Edits to a minibinder against a PVC group peptidase-domain protein

The target is a peptidase S24/S26A/S26B/S26C domain-containing protein from the PVC group.

Target sequence: MALSSFHSPTIIAELLRQQTPVTFRARGPSMKPTIRDGSQLHCLPAPARLPRGSIVLYTFCGRLCAHRLLRHDRHTRRMYVVGDAALTGGRWLPAESVLGVVVAARDERRERPLATRAARWRGLLRHVLRPARRWVHRWRQRLHALTSAKRPS

Starting binder sequence: MEFDKKPTGEAQLRVKLRKMREHMEAVKRAYLEMAREKGYGEERYREFVREMRRMYERANAKFLDDFVIDDPDLIRELNRQFEIIFNEVFLG

This is the structural model for those sequences.
Amino acid sequence: MALSSFHSPTIIAELLRQQTPVTFRARGPSMKPTIRDGSQLHCLPAPARLPRGSIVLYTFCGRLCAHRLLRHDRHTRRMYVVGDAALTGGRWLPAESVLGVVVAARDERRERPLATRAARWRGLLRHVLRPARRWVHRWRQRLHALTSAKRPS
Amino acid sequence: MEFDKKPTGEAQLRVKLRKMREHMEAVKRAYLEMAREKGYGEERYREFVREMRRMYERANAKFLDDFVIDDPDLIRELNRQFEIIFNEVFLG
Repeated sequence: MALSSFHSPTIIAELLRQQTPVTFRARGPSMKPTIRDGSQLHCLPAPARLPRGSIVLYTFCGRLCAHRLLRHDRHTRRMYVVGDAALTGGRWLPAESVLGVVVAARDERRERPLATRAARWRGLLRHVLRPARRWVHRWRQRLHALTSAKRPS
Repeated sequence: MEFDKKPTGEAQLRVKLRKMREHMEAVKRAYLEMAREKGYGEERYREFVREMRRMYERANAKFLDDFVIDDPDLIRELNRQFEIIFNEVFLG
């Protein structure tokens, strides 16, 4: 697991630094439901200007991460990124650590554009609505607990 | 815009092969330093080489899956270059 994952991130990073588009398979749940585990991601090198709501690629602790850009602090040259599945928190990155941008994701159902203005705005709205998403999450947990408590075992 | 898998796949393969060679050379150097310190001989080296082959074969399969490479020409080229590089580093 670690050696194979380590090699792929370094290859992706080098290709993007050489201004080469790259396609690769996503791993992990942090961008759910926007990007499902195993989806085919289409990525471009980071443009000079990254619009808010872009899904950016960066490395952290030897792992390749794809997260949504929420804020760009131009004074400190840092970018605040958050996974779409996250209900709290986020991470500040140096702007220069961003390798590229995810422009599309394909799975067995369809290919979805992720870098269009509409896609970026829907993504930003998702993060504005985190308090409501937390409430829905807790409600689902209550319903699951109620249905499980009634089942004989 | 659609991505042309063949040109992108060739670039990905080129970077993979270069990084794989560099990794093989580094691992061999680290092994030989340890082997000199501990007095390991040729039978241990042959076992090390067998283990490395299995590891790189798994890594190559993972590479093809991670980068969604299904072009038979690219897969054959990866396998051909792997054998050349592996033999040059570990058996040359």

All structures described here, and all gains, losses and neutral effects, are computed rather than measured.

Design 1 applies Phe63→Leu and Val68→Leu to the starting binder, and the predicted result is a large setback. Originally, Phe63 in the binder's second helix rests on target Ile11, while Val68 in the following loop lies against target Arg25 and Gln40. The variant cannot be placed reliably on the target. A lost aromatic surface or a crowded loop could each be responsible. The starting binder remains the running best.

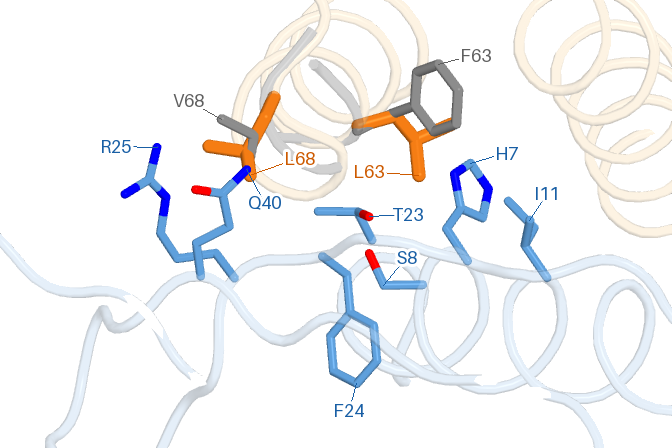
Phe63→Leu and Val68→Leu near target Ile11, Arg25 and Gln40, with old side chains gray, new ones orange and target residues blue. Dashes in these pictures mark polar contacts in a single prediction; the text goes by what most predictions agree on, which may be fewer bonds.

Design 2, with Lys62→Trp and Phe67→Leu, is predicted to be strongly affinity-lowering. In the binder's second helix, Lys62 touches target Ser4, and Phe67 occupies a mostly hydrophobic patch formed by target Ser8, Ile11, Ile12, Val22 and Phe24. No dependable binding position emerges for the variant. Leucine may be too small for that patch, although the bulky tryptophan could also contribute.

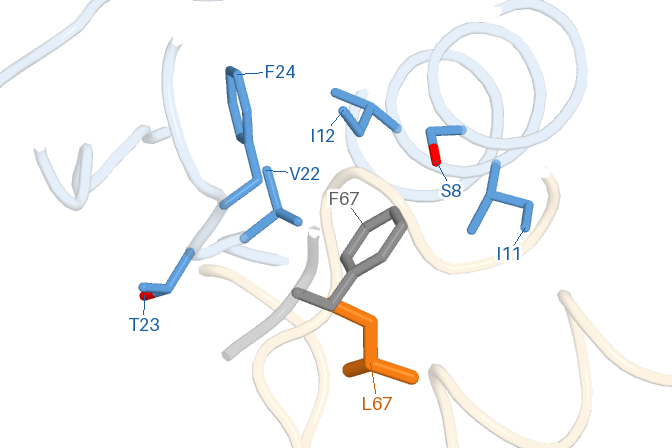
Phe67→Leu, laid onto the earlier design's pose, with target Ile11, Ile12, Val22 and Phe24.

Design 3 combines Ala11→Thr and Lys19→Trp in the first helix, which impairs modelled binding. Binder position 11 only brushes the target with either residue. Lys19, however, lays its long chain along target Thr10, Ile11 and Glu14 and forms a salt bridge with the glutamate. Tryptophan keeps only the Thr10 contact, so it appears to be a poor substitute here despite its larger surface.

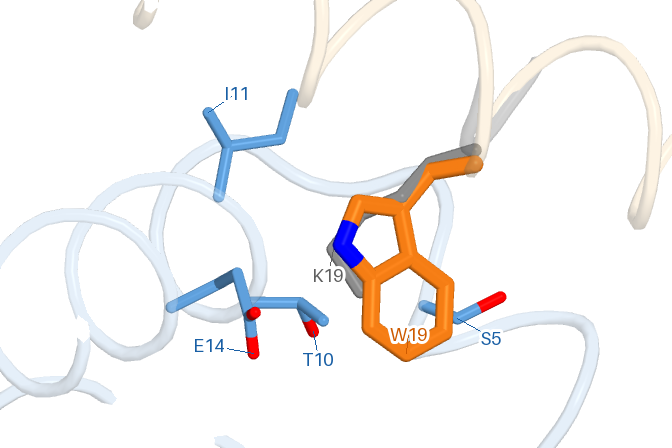
Lys19→Trp beside target Thr10, Ile11 and Glu14.

In design 4, Thr8→Ser and Phe67→Tyr make the binder much worse at holding the target, according to the prediction. Thr8, in the first helix, has only a faint contact with target Pro21, whereas Phe67 is central to the interface. The modelled complex becomes too uncertain to assign new contacts. The likelier cause is the tyrosine hydroxyl, which would be costly to bury among hydrophobic side chains.

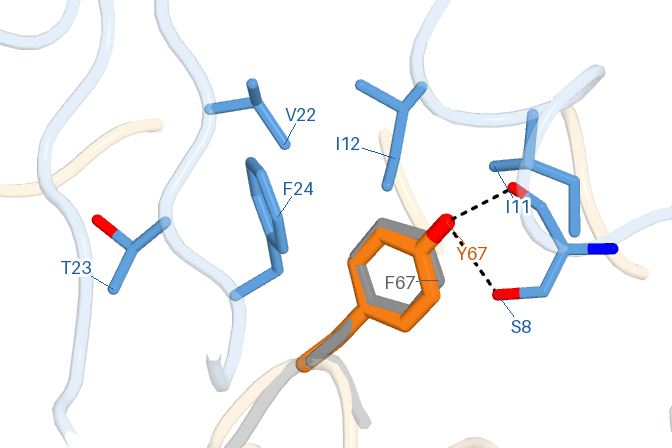
Phe67→Tyr among target Ser8, Ile11, Ile12 and Phe24.

For design 5, Ala59→Val with Lys62→Arg, the computed outcome is a setback. Neither alanine nor valine at binder position 59, in the second helix, touches the target consistently. Arg62 gives up the lysine's contact with target Ser4 and still holds a positive charge close to target Arg27. The pair thus appears to lose a contact without relieving the repulsion.

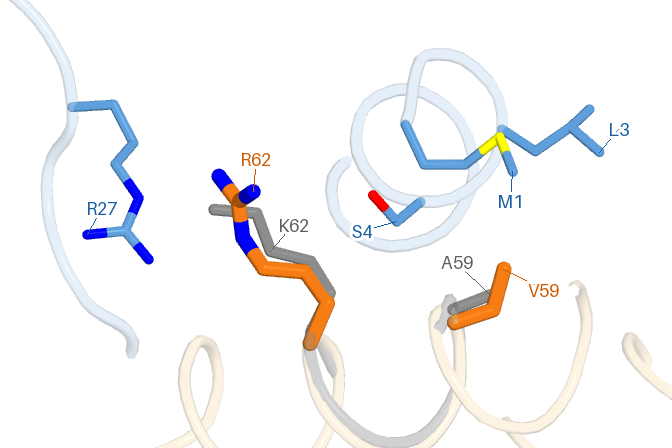
Ala59→Val and Lys62→Arg near target Leu3, Ser4 and Arg27.

Design 6, carrying Asp65→Leu and Phe67→Leu, is predicted to lower affinity sharply. Asp65, near the end of the binder's second helix, forms salt bridges with target Arg25 and Arg27 and a backbone hydrogen bond to Arg25. The variant has no trustworthy bound arrangement. Leucine cannot pair with the arginines, and the repeated decline with Leu67 adds to the suspicion that the aromatic ring matters.

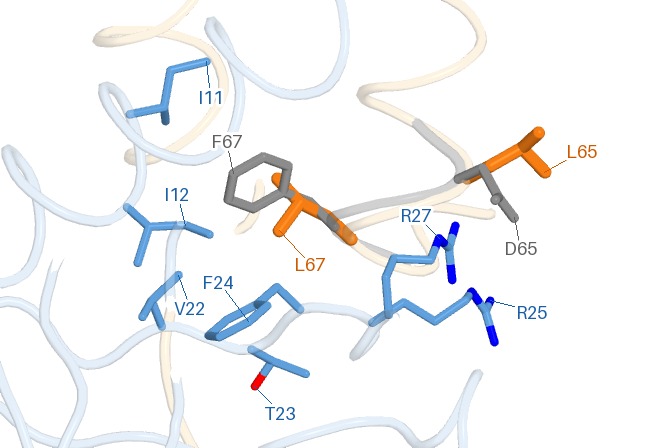
Asp65→Leu and Phe67→Leu, laid onto the earlier design's pose, with target Ile11, Phe24, Arg25 and Arg27.

Design 7 introduces Lys16→Tyr and Val68→Gly, which improve predicted binding. Tyr16, in the first helix, keeps the lysine's contact with target Ile11 and also reaches target Phe6, a suitable neighbor for an aromatic ring. Gly68 largely withdraws from target Arg25 and Gln40, but binder Phe67 gains a backbone hydrogen bond to Gln40, perhaps because glycine lets the loop settle differently.

Elsewhere, binder Gln12 gains a hydrogen bond to the backbone of target Thr23, and binder Thr8 meets target Val22. Binder Lys62 is no longer close to target Arg27, while binder Val15 and Met55 lose contact with target Glu14 and Leu3, respectively. The two edits cannot be credited separately, and both enter the new running best.

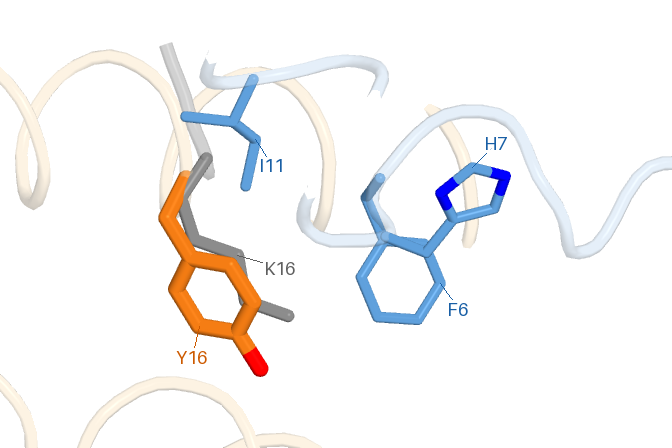
Lys16→Tyr beside target Phe6, His7 and Ile11.

With Thr8→Tyr and Phe63→Val, design 8 is expected to hold the target less well than the running best. Tyr8 extends beyond target Val22 to Pro21, Thr23 and His42, but binder Phe3, in the N-terminal loop, loses target Cys43 and Leu44. Val63 no longer reaches target Ile11, and the hydrogen bond from binder Phe67 to target Gln40 disappears. The tyrosine may be gaining its contacts at the expense of Phe3.

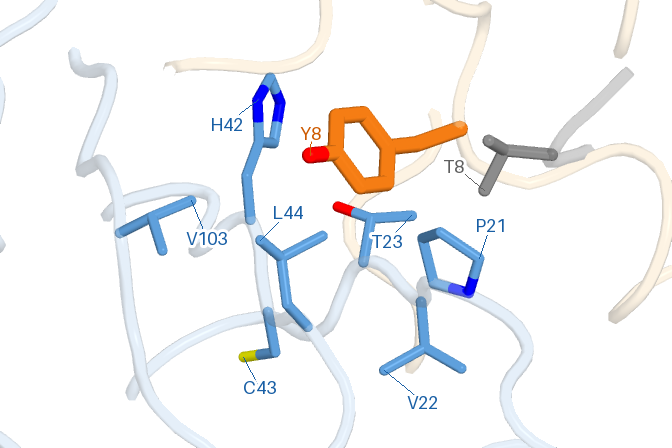
Thr8→Tyr beside target Pro21, Val22, Thr23 and His42.

Design 9 pairs Ala11→Ile with Gly68→Ala, and the prediction is a step backward. Ile11 firms up the binder's contact with target Thr20, and Ala68 restores contact with target Arg25 and Gln40. However, binder Phe67 loses its hydrogen bond to Gln40, and binder Phe63 and Phe3 lose target Ile11 and Cys43, respectively. Even a methyl group at position 68 may disturb the loop, though the isoleucine could share responsibility.

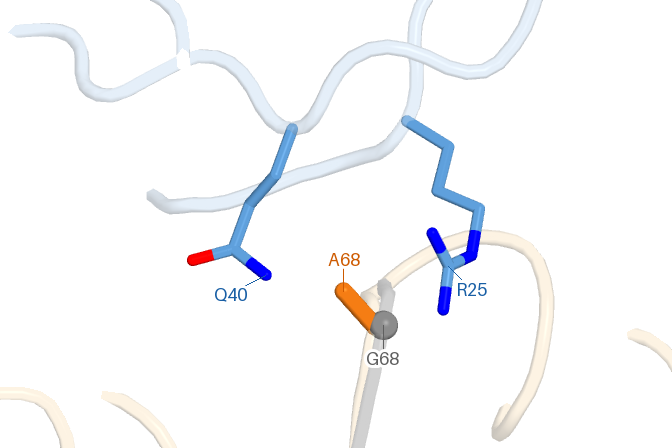
Gly68→Ala next to target Arg25 and Gln40.

Design 10, with Arg18→Glu and Asp65→Val, is computed to be affinity-lowering. Reversing the charge at position 18 in the first helix removes a salt bridge with target Glu14. Val65 only grazes target Arg25 and Arg27, lacking the aspartate's salt bridges and backbone hydrogen bond. Both edits remove complementary charges, which plausibly explains the decline.

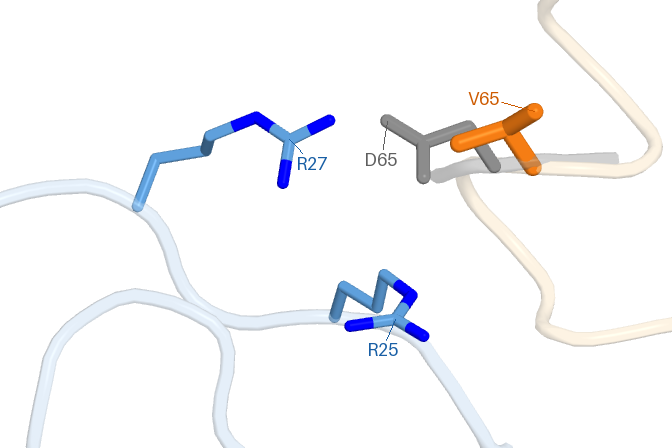
Asp65→Val facing target Arg25 and Arg27.

In design 11, Thr8→Val and Lys19→Leu leave predicted binding about where it was. Valine, similar in shape to threonine, keeps the contact with target Val22. Leu19 retains target Phe6 but loses Thr10 and the Glu14 salt bridge, while binder Val15 regains contact with Glu14. Either that salt bridge is dispensable or other changes offset its loss. Design 7 remains the running best.

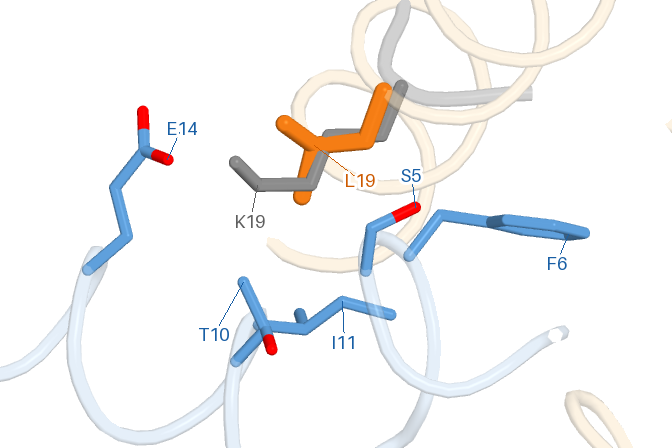
Lys19→Leu beside target Phe6, Thr10 and Glu14.

According to the prediction, Thr8→Val and Ala30→Glu make design 12 better at holding the target. Val8 now touches target Pro21 as well as Val22, a nonpolar surface that should suit it. Position 30 in the first helix has no steady target contact before or after, although binder His23 gains a hydrogen bond to the backbone of target Ala2. Since Val8 also appears in the neutral design 11, its share of the gain is uncertain. Both edits join the running best.

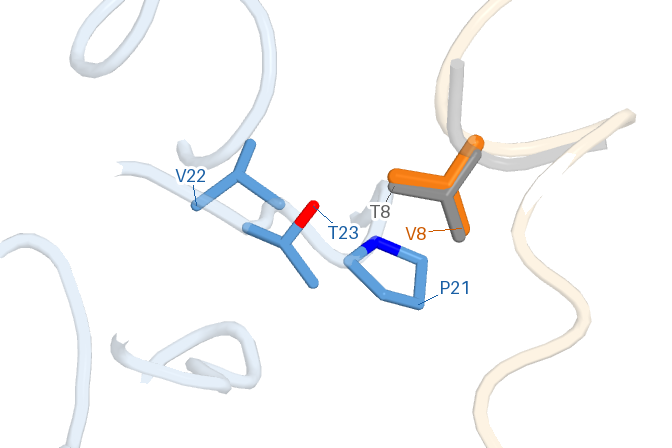
Thr8→Val against target Pro21, Val22 and Thr23.

The computed result for design 13, Gln12→Leu with Asp65→Lys, is a large setback. Gln12, in the binder's first helix, lies against target Leu15 and donates a hydrogen bond to the Thr23 backbone, which a leucine side chain cannot do. Lys65 would bring a positive charge toward target Arg25 and Arg27. The variant's position on the target is unresolved, and either edit could account for this.

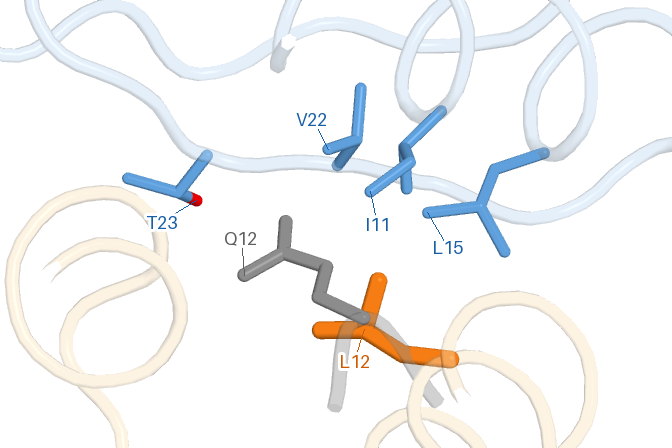
Gln12→Leu near target Leu15, Val22 and Thr23.

Design 14, bearing Phe3→Asn and Lys19→Asn, is predicted to weaken affinity severely. In the running best, Phe3 nestles among target Pro21, Thr23, His42, Cys43, Leu44 and Val103, and Lys19 spans target Ser5, Phe6, Thr10, Ile11 and Glu14. No credible complex is obtained with the asparagines. Their short, polar side chains probably replace neither the ring nor the long charged chain.

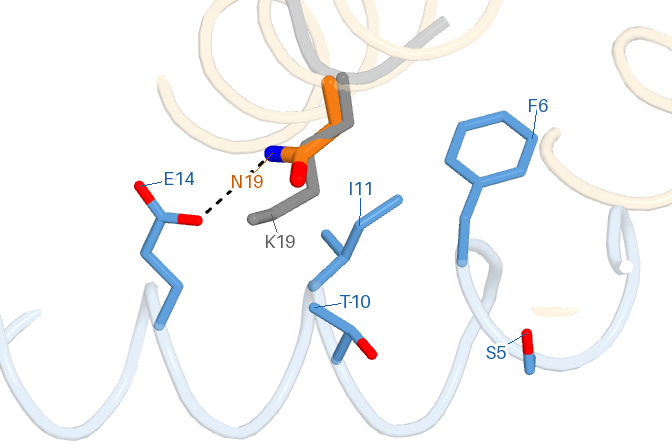
Lys19→Asn near target Phe6, Thr10, Ile11 and Glu14.

Design 15 tests Phe3→Leu with Phe67→Tyr, a combination that greatly impairs modelled binding. Of the phenylalanine's partners, Leu3 keeps only target His42. Tyr67 stays against target Ile11, Ile12 and Phe24 and hydrogen-bonds to the Ser8 backbone, but loses the bond to Gln40. Binder Asp66 also loses its hydrogen bond to target Ser8. The added hydroxyl seems to disturb the existing polar contacts, while leucine leaves the other site underfilled.

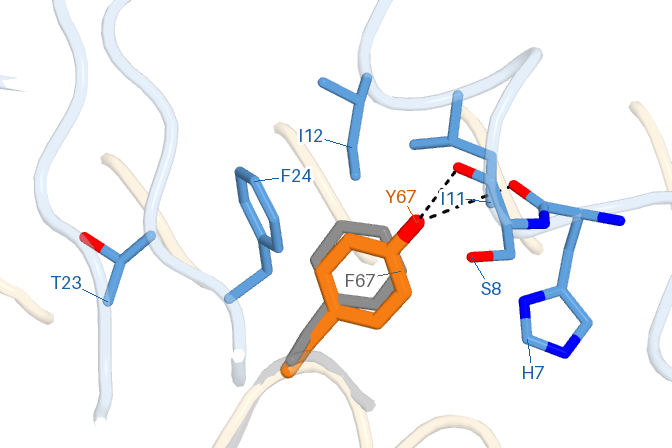
Phe67→Tyr with target Ser8, Ile11, Ile12 and Phe24.

Lys19→Leu and Gly68→Leu are expected to make design 16 much worse at holding the target. Leu19 touches target Phe6 and Ile11 but cannot form the Glu14 salt bridge. Leu68 presses against target Phe24, Arg25 and Gln40, while binder Phe3 and Val8 lose target Cys43 and Val22, respectively. Because Leu19 is tolerated in design 11, bulk at position 68 is the more likely cause, consistent with designs 1 and 9.

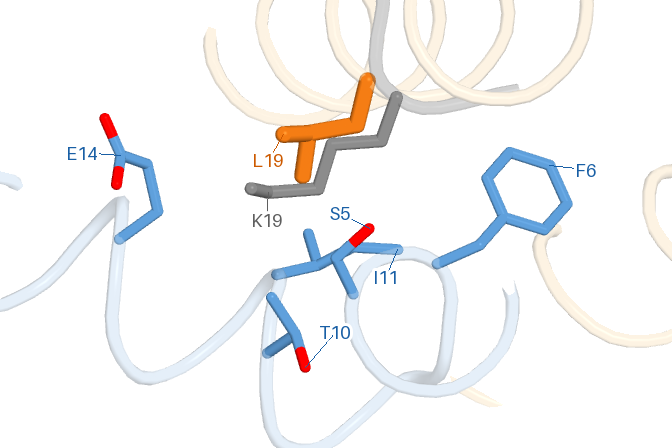
Lys19→Leu near target Phe6, Ile11 and Glu14.

For design 17, Phe3→Met with His23→Asn, the prediction is a setback. Asn23, in the first helix, preserves the histidine's hydrogen bond to the backbone of target Ala2 and its contact with target Phe6. Met3, like leucine before it, retains only target His42. This suggests that hydrophobicity alone is insufficient at position 3 and that the ring's shape matters.

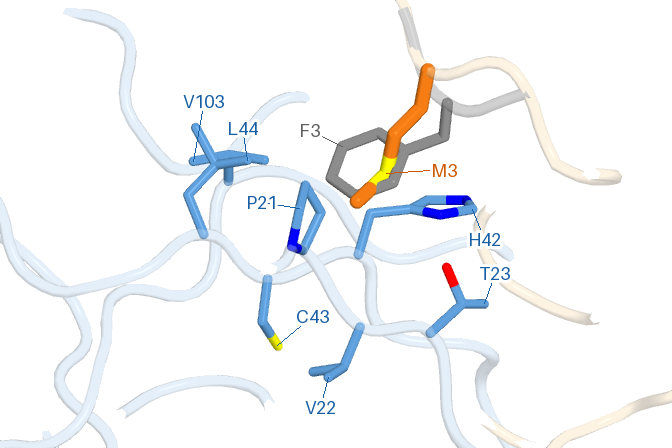
Phe3→Met near target Pro21, His42, Leu44 and Val103.

Design 18, with Pro7→Lys and Tyr31→His, is predicted to be affinity-enhancing. Both positions are in the first helix, and neither contacts the target consistently before or after the edit. Binder Lys5 is no longer close to target Arg106, which may ease a repulsion, but the contacts otherwise leave the gain unexplained. Both edits are kept.

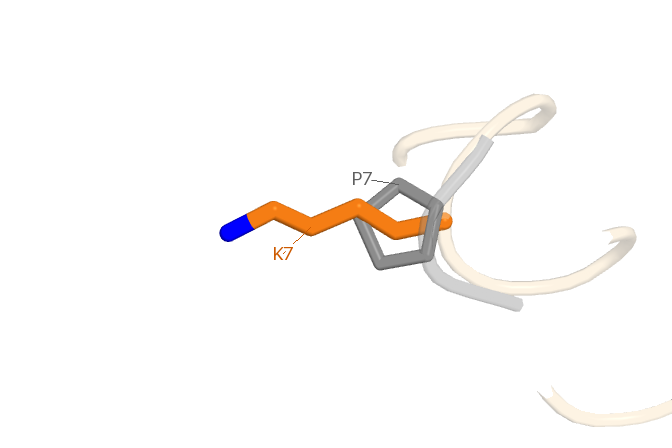
Pro7→Lys, with no target residue close enough to be drawn.

Design 18 is the best overall, with a confidently modelled interface and predicted binding far better than that of the starting binder. It carries Pro7→Lys, Thr8→Val, Lys16→Tyr, Ala30→Glu, Tyr31→His and Val68→Gly.

Final binder sequence: MEFDKKKVGEAQLRVYLRKMREHMEAVKREHLEMAREKGYGEERYREFVREMRRMYERANAKFLDDFGIDDPDLIRELNRQFEIIFNEVFLG

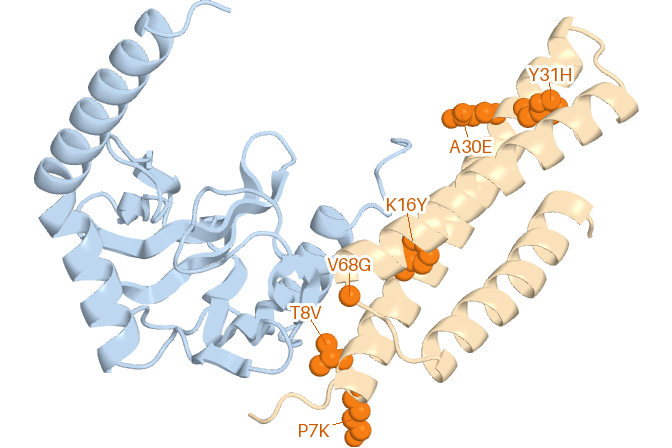
The whole final complex, with the target pale blue, the binder pale orange and side chains that differ from the start as orange spheres.

Because every design changes two positions, the preferences of this target are inferences. The predictions favor phenylalanine at binder position 67, against target Ile11, Ile12 and Phe24, and at position 3, against target Pro21, His42, Cys43, Leu44 and Val103. Around these anchors, they favor Phe63 and Tyr16 on target Ile11, with the tyrosine also reaching Phe6, and a compact valine at position 8 on target Pro21 and Val22.

Among polar contacts, the predictions favor acidic Asp65 facing target Arg25 and Arg27, alongside Asp66, which is never edited and bonds to target Ser8, Arg25 and Arg27. They also favor basic Arg18 and Lys19 facing target Glu14, although leucine at 19 can be tolerated, and Gln12 as a hydrogen-bond donor to the target's Thr23 backbone. Glycine is the preferred residue at binder position 68.

The predictions argue against shrinking the phenylalanines, adding a hydroxyl at position 67, removing the negative charge at 65 and adding bulk at 68. New contacts at an edited position are no guarantee of better predicted binding, particularly when established contacts loosen elsewhere.